The site in this example poses a problem of mixed chemistry. It lies largely on the β-strands of a MoaD/ThiS family protein from Gammaproteobacteria, where charged side chains sit among aromatic rings and exposed backbone. A binder has to cover the greasy parts while giving partners to the polar groups it takes away from water.

The target sequence: MKIFLSYINNSKTHLKEFEVAEGSTVKDLLEHNEVRHLIKKQQNHDYKIGVNGEILDGKFFPKPDKYRLNEGERVEFYGPLKVDPKENRKKRSS

The starting minibinder, 85 residues long: QLVINGMFNEKAEMEAAARAVLDALEIVDASKRPPPEQQAPGALKSETFELRAKSGKRYLFSVGEYEYGDDDRPTTTYSFHLVEQ

All structures and binding outcomes here are predictions, with no experiment behind them. Each design mutates the parent sequence, meaning the best one so far. Residues belong to the binder unless marked as the target's.

Here is the prediction for the first design, N5Q/Y66H/S79V: binding is far down. In the parent, three strand residues make hydrogen bonds, N5 to the backbone of target E71, and Y66 and S79 to target R74. Valine cannot make such a bond, and the other replacements change its reach. The model finds no reliable binding mode, so blame is hard to divide.

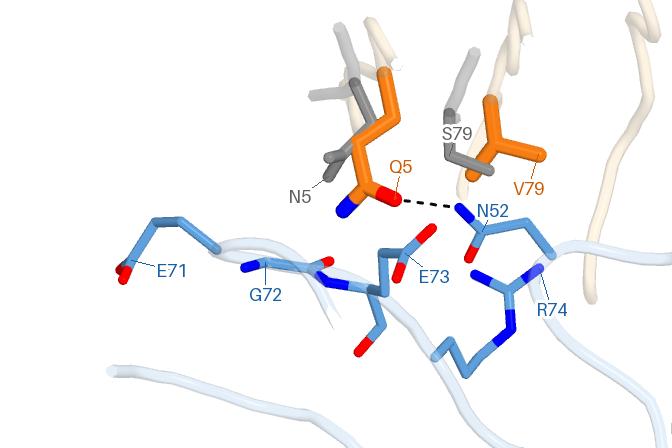
N5Q and S79V near target E71, E73 and R74, with old side chains in gray, new ones in orange and target residues in blue. In every panel, a dashed line is a polar contact in that particular model; the text counts only contacts that most of the models share.

Our calculations indicate that V3T/Q38Y strongly disfavors complex formation. T3 rests against target N70 just as valine does. In the loop, Q38 contacts target Y78 and L81, whereas Y38 spreads over target K48, I55, Y78, G79 and P80. Meanwhile P41 leaves target Y78 and H81 loosens against target E73, so the ring may gain its surface by displacing other residues.

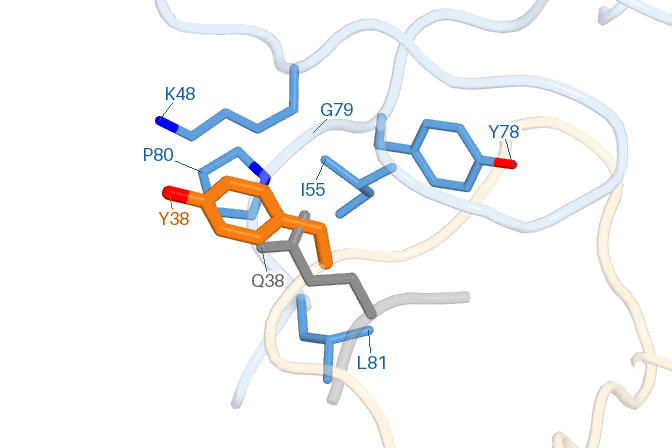
Q38Y among target K48, I55, Y78, P80 and L81.

E37K/P41R against the parent sequence gives a large predicted advantage to the parent. E37 has no lasting target contact, but P41, in the same loop, lies against target F77 and Y78. A long, charged arginine may not fit there, though without a dependable model of the complex, the charge reversal at 37 is also a suspect.

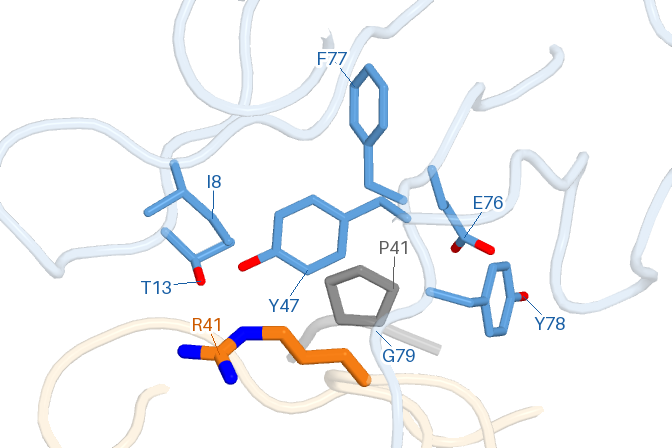
P41R near target I8, T13, F77 and Y78.

The L44V/Y66F variant shows essentially unchanged predicted binding. Position 44 stays out of the interface. F66 still leans on target R74 but lacks the hydroxyl that bonded to it, and elsewhere the R33 contact with target F60 and the T48 bond to target E54 disappear. The tie suggests that the hydroxyl is dispensable while the ring remains.

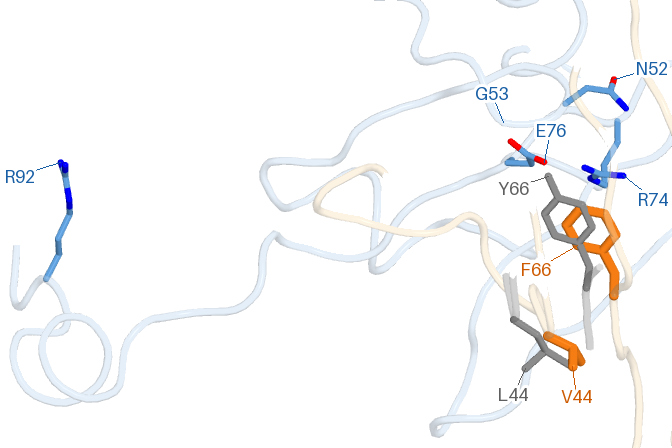
Y66F and L44V, with target N52, R74 and E76.

S46Y/T48S/H81R is predicted to strengthen binding, and it becomes the parent sequence. S46 makes no lasting contact, but Y46 reaches from its strand to cover target G53 and hydrogen bond to target E54. It takes over that acid from position 48, where serine now only grazes it.

On another strand, H81 contacts target N52 and hydrogen bonds to target E73. The longer R81 stays against target N52, forms a salt bridge with target E73, and donates hydrogen bonds to target Y67 and the backbone of target V51. Arginine's charged, branched tip suits this cluster of acceptors, although the gain belongs to the three mutations together.

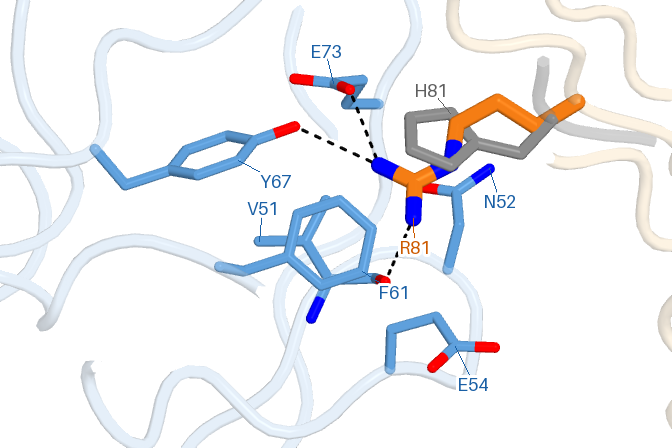
H81R with target V51, N52, Y67 and E73.

If Q38L/A40Y/S79Y were made, binding would probably be severely compromised. In the parent, Q38 meets target Y78, the small A40 nestles against target E76 and Y78, and S79 just brushes target R74. Tyrosines at 40 and 79 could crowd the interface, but no trustworthy complex emerges to confirm this.

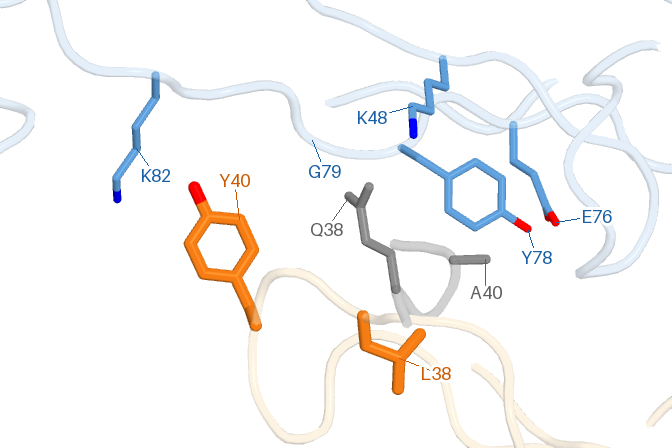
Q38L and A40Y, laid onto the parent's pose, near target K48, E76 and Y78.

For Q39W/E50V, the computed call is that binding is about flat. Q39 skims target Y78, while W39 contacts target P85, and position 50 stays clear of the target. P41 picks up target I8 as Y68 loses target H14, an exchange with no evident net benefit.

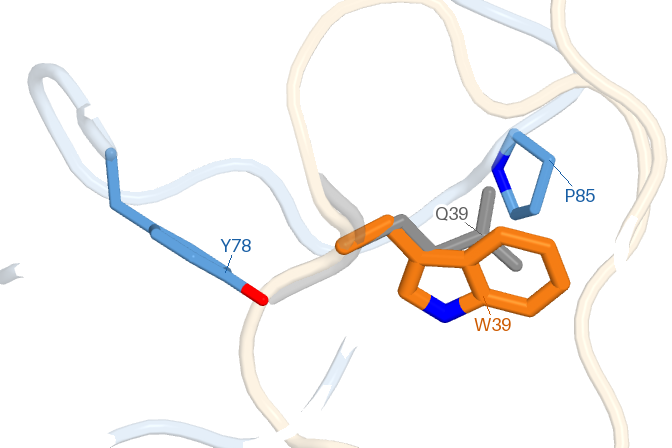
Q39W with target Y78 and P85, with the parent laid onto the new pose.

The calculations indicate that L60K disfavors complex formation. From its strand, L60 contacts target E54, F60 and F61. K60 forms a salt bridge with the glutamate but abandons both phenylalanines, and R81 loses its hold on target V51. This lone mutation suggests that covering the aromatic patch is worth more than an ion pair, which must compete with water.

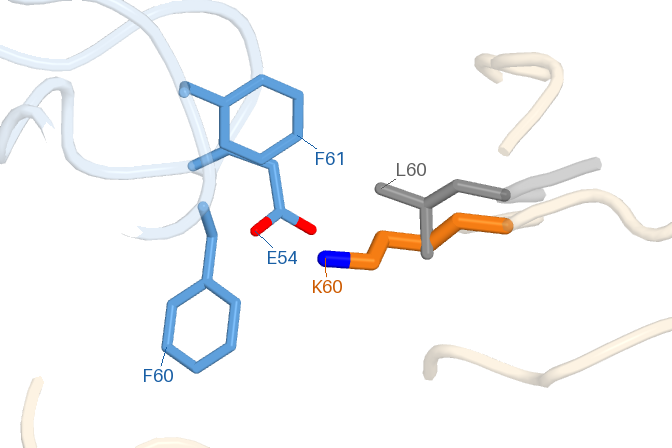
L60K beside target E54, F60 and F61.

Between P41S/K45H and the parent sequence, the predicted advantage goes to the variant, which is carried forward. P41 rests on target T13 and F77, but proline has no backbone NH to donate. S41 contacts target I8, hydrogen bonds to target T13 and pairs backbone to backbone with target F77. Nearby, Q38 gains a hydrogen bond to target K48. Position 45 has no lasting contact either way, making serine the likelier contributor, though it is never tested alone.

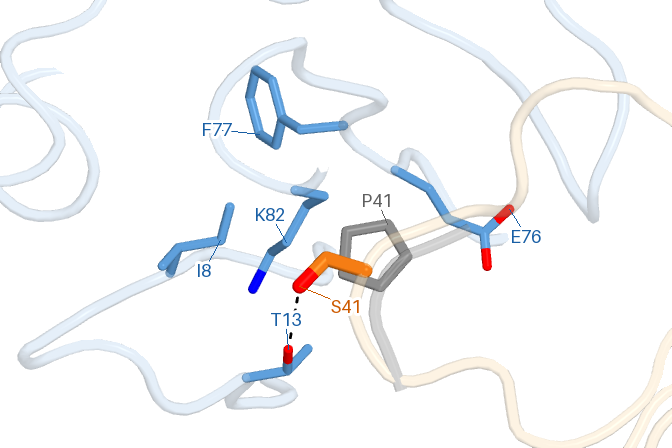
P41S with target I8, T13 and F77.

The M7E/R33K/Q39E variant shows much poorer predicted binding. M7 extends from the first strand onto target F4 and L15, an oily surface where a carboxylate would be costly to bury. R33 forms a salt bridge with target E54 in this parent, and Q39 is peripheral. The variant has no well-defined binding mode, so the acid at 7 is only a plausible culprit.

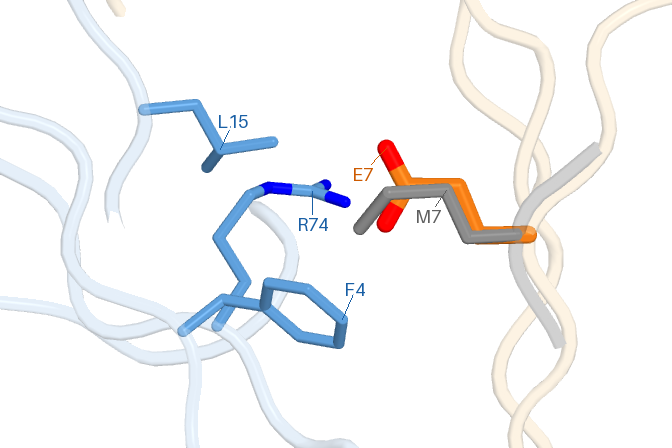
M7E, laid onto the parent's pose, near target F4, L15 and R74.

N5K/A40M/Y68W is predicted to weaken binding sharply. All three mutations enlarge interface residues: N5 bonds to the backbone of target E71, A40 sits against target E76 and Y78, and Y68 lies along target T13, H14 and L15 while hydrogen bonding to target R74. Crowding is a reasonable guess, but the modelled complex is too uncertain to say where.

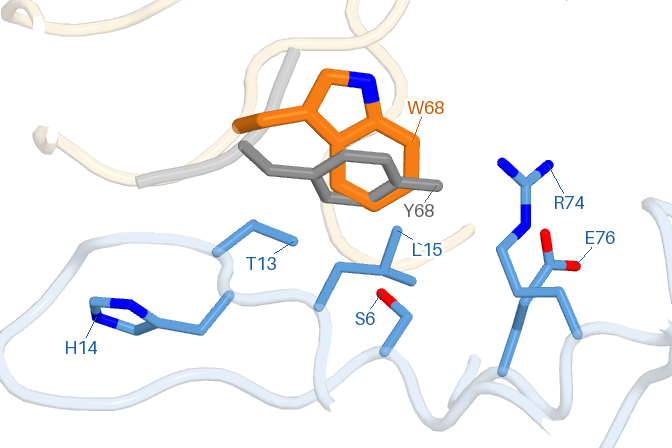
Y68W near target T13, H14, L15 and R74.

With Q38F, binding would probably be impaired. The phenyl ring covers target K48, I55, Y78, G79 and P80, much as tyrosine does, but cannot accept the hydrogen bond that target K48 gives glutamine. D71 also loses its salt bridge with target K12. With no other mutation involved, this is good evidence that a broader footprint here need not help.

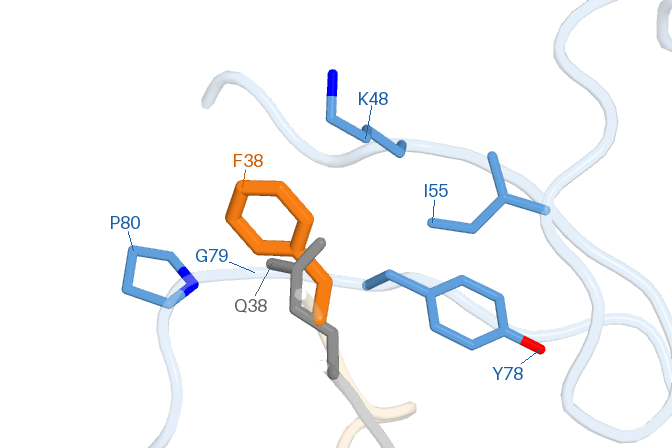
Q38F among target K48, I55, Y78 and P80.

The prediction for A40L/E67K is that binding falls steeply. Position 67 only skims target T13, before and after. L40 keeps target Y78 but trades target E76 for G53, while Q38 loses its bond to target K48 and S41 leaves target I8. Leucine may be pushing the loop out of place, though the charge reversal could contribute.

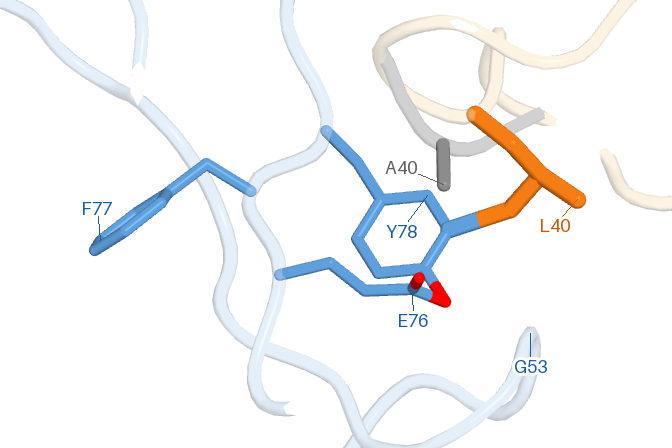
A40L with target G53, E76 and Y78.

Our calculations indicate that Q39Y favors complex formation, and it joins the parent sequence. Glutamine grazes target Y78, and tyrosine makes only glancing contact with target F77, Y78 and G79. These contacts do not explain the gain, and the earlier tie with W39 argues against assuming that any ring would do.

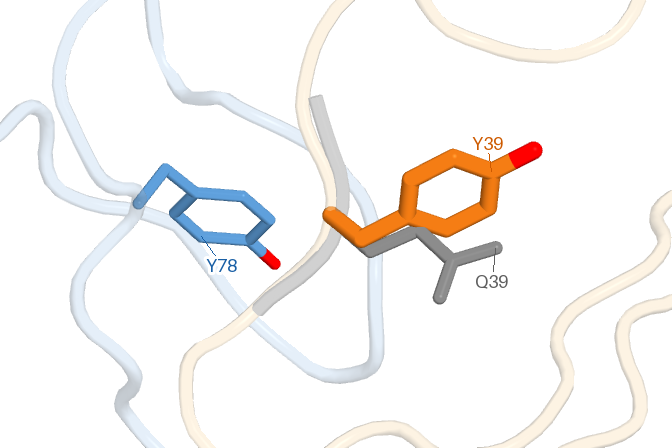
Q39Y beside target Y78.

Set against Y46V, the parent sequence has a large predicted advantage. Y46 covers target G53 and hydrogen bonds to target E54, while the short valine, like the original serine, holds neither. This isolates one member of the earlier triple mutation and suggests that the position needs both reach and a polar tip.

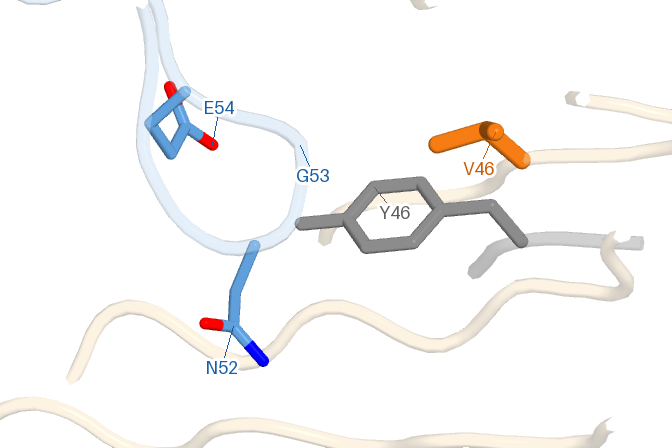
Y46V near target N52, G53 and E54.

The E67S/D71E/S79G variant shows far poorer computed binding. S67 remains marginal. In the loop, E71 still touches target K12 but loses the salt bridge that D71 makes, despite carrying the same charge. G79 gives up serine's hydrogen bond to target R74, and glycine may also destabilize its strand. Any of these could matter.

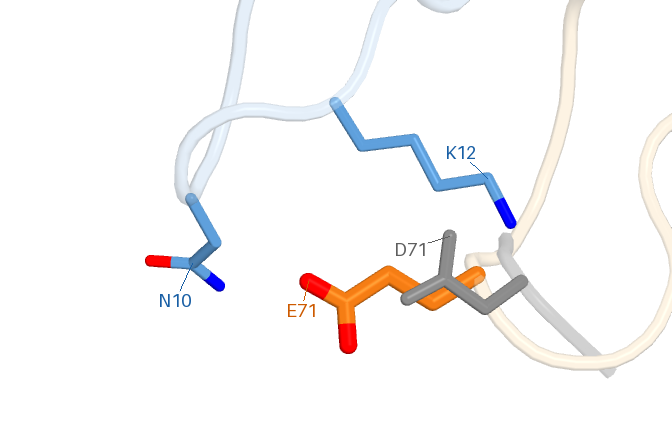
D71E near target N10 and K12, with the parent laid onto the new pose.

Y68R/D70S is predicted to weaken binding greatly. Position 70 is at the fringe either way. Of tyrosine's contacts with target T13, H14, L15 and R74, R68 keeps only L15, and it puts a positive charge near the arginine. Q38 and S41 also lose their hydrogen bonds to target K48 and T13, so the disturbance seems to spread.

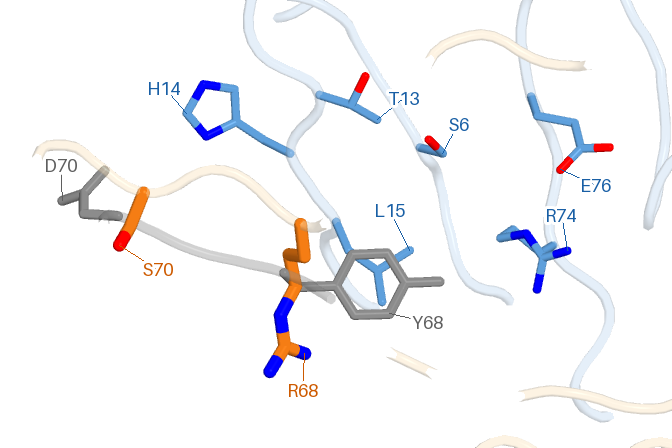
Y68R and D70S near target T13, H14, L15 and R74.

If S62D/E67G were made, binding would probably suffer badly. S62 and E67 only brush target N52 and T13, respectively, so their contacts explain little, and no credible complex is found. Both sit in one strand, and since aspartate and glycine are poor strand formers, the trouble may lie in the binder's own fold.

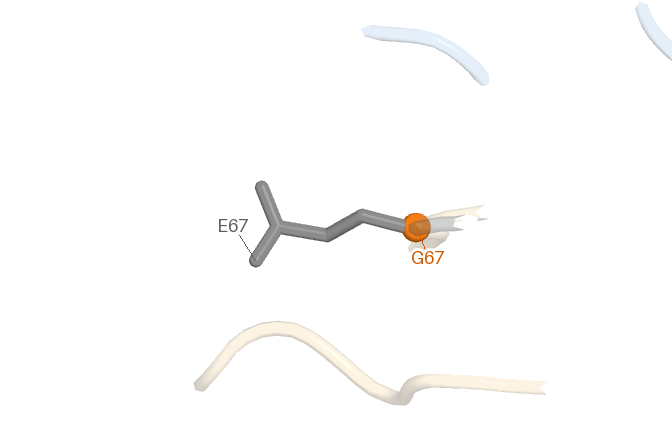
E67G, laid onto the parent's pose, with no target residue close enough to draw.

For P35K/Q38Y/E67R, the computed call is that binding is down. Position 35 stays off the target and 67 remains marginal. Y38 contacts target K48, I55, G79 and P80, but loses glutamine's hydrogen bonds to target K48 and the backbone of target G79. That echoes Q38F, although the other mutations may share the cost.

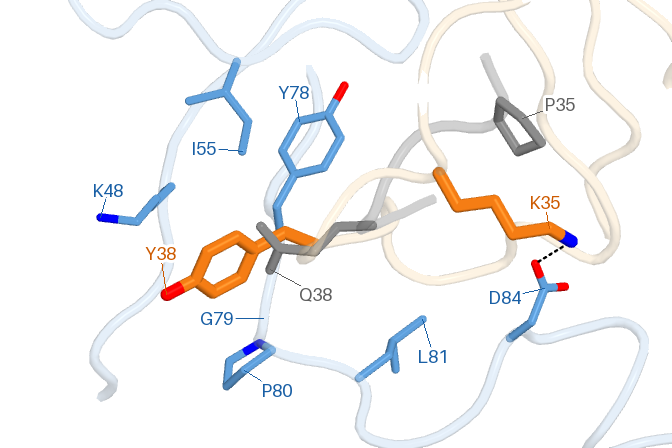
Q38Y and P35K, with target K48, I55, G79 and P80.

The best design overall is therefore the one that adds Q39Y to S46Y/T48S/H81R and P41S/K45H. It has a confidently modelled interface and is predicted to bind far better than the starting minibinder.

Its sequence: QLVINGMFNEKAEMEAAARAVLDALEIVDASKRPPPEQYASGALHYESFELRAKSGKRYLFSVGEYEYGDDDRPTTTYSFRLVEQ

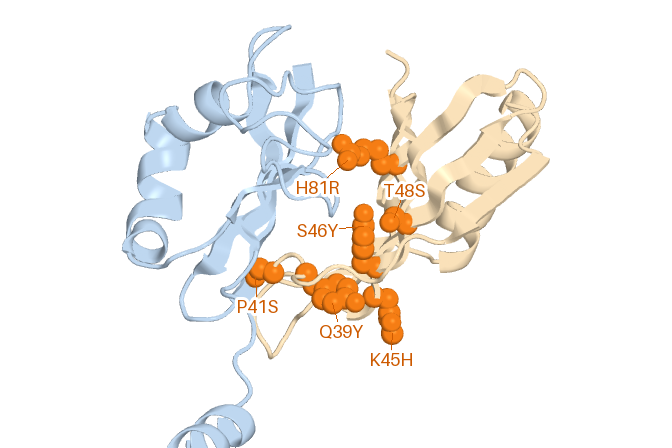
The final complex, with the target in pale blue, the binder in pale orange and side chains that differ from the start as orange spheres.

For this target, the predictions favor polar groups with the reach to meet specific partners: tyrosine at 46 for target G53 and E54, and arginine at 81 for target V51, Y67 and E73. They favor nonpolar cover from L60 over target F60 and F61 and, less certainly, from M7 over target F4 and L15. In the loop, the preferred set is glutamine at 38 for target K48, a small alanine at 40, serine at 41 for target T13 and F77, and tyrosine at 39 for reasons that remain unclear.

Around target R74, the predictions support keeping Y68, S79 and a ring at 66, with N5 and D71 holding the backbone of target E71 and the charge of target K12, though this evidence comes from combined mutations. They argue against a ring at 38, a short side chain at 46 and lysine at 60, and more tentatively against bulk at 40, positive charge at 68 and glycine in the strands.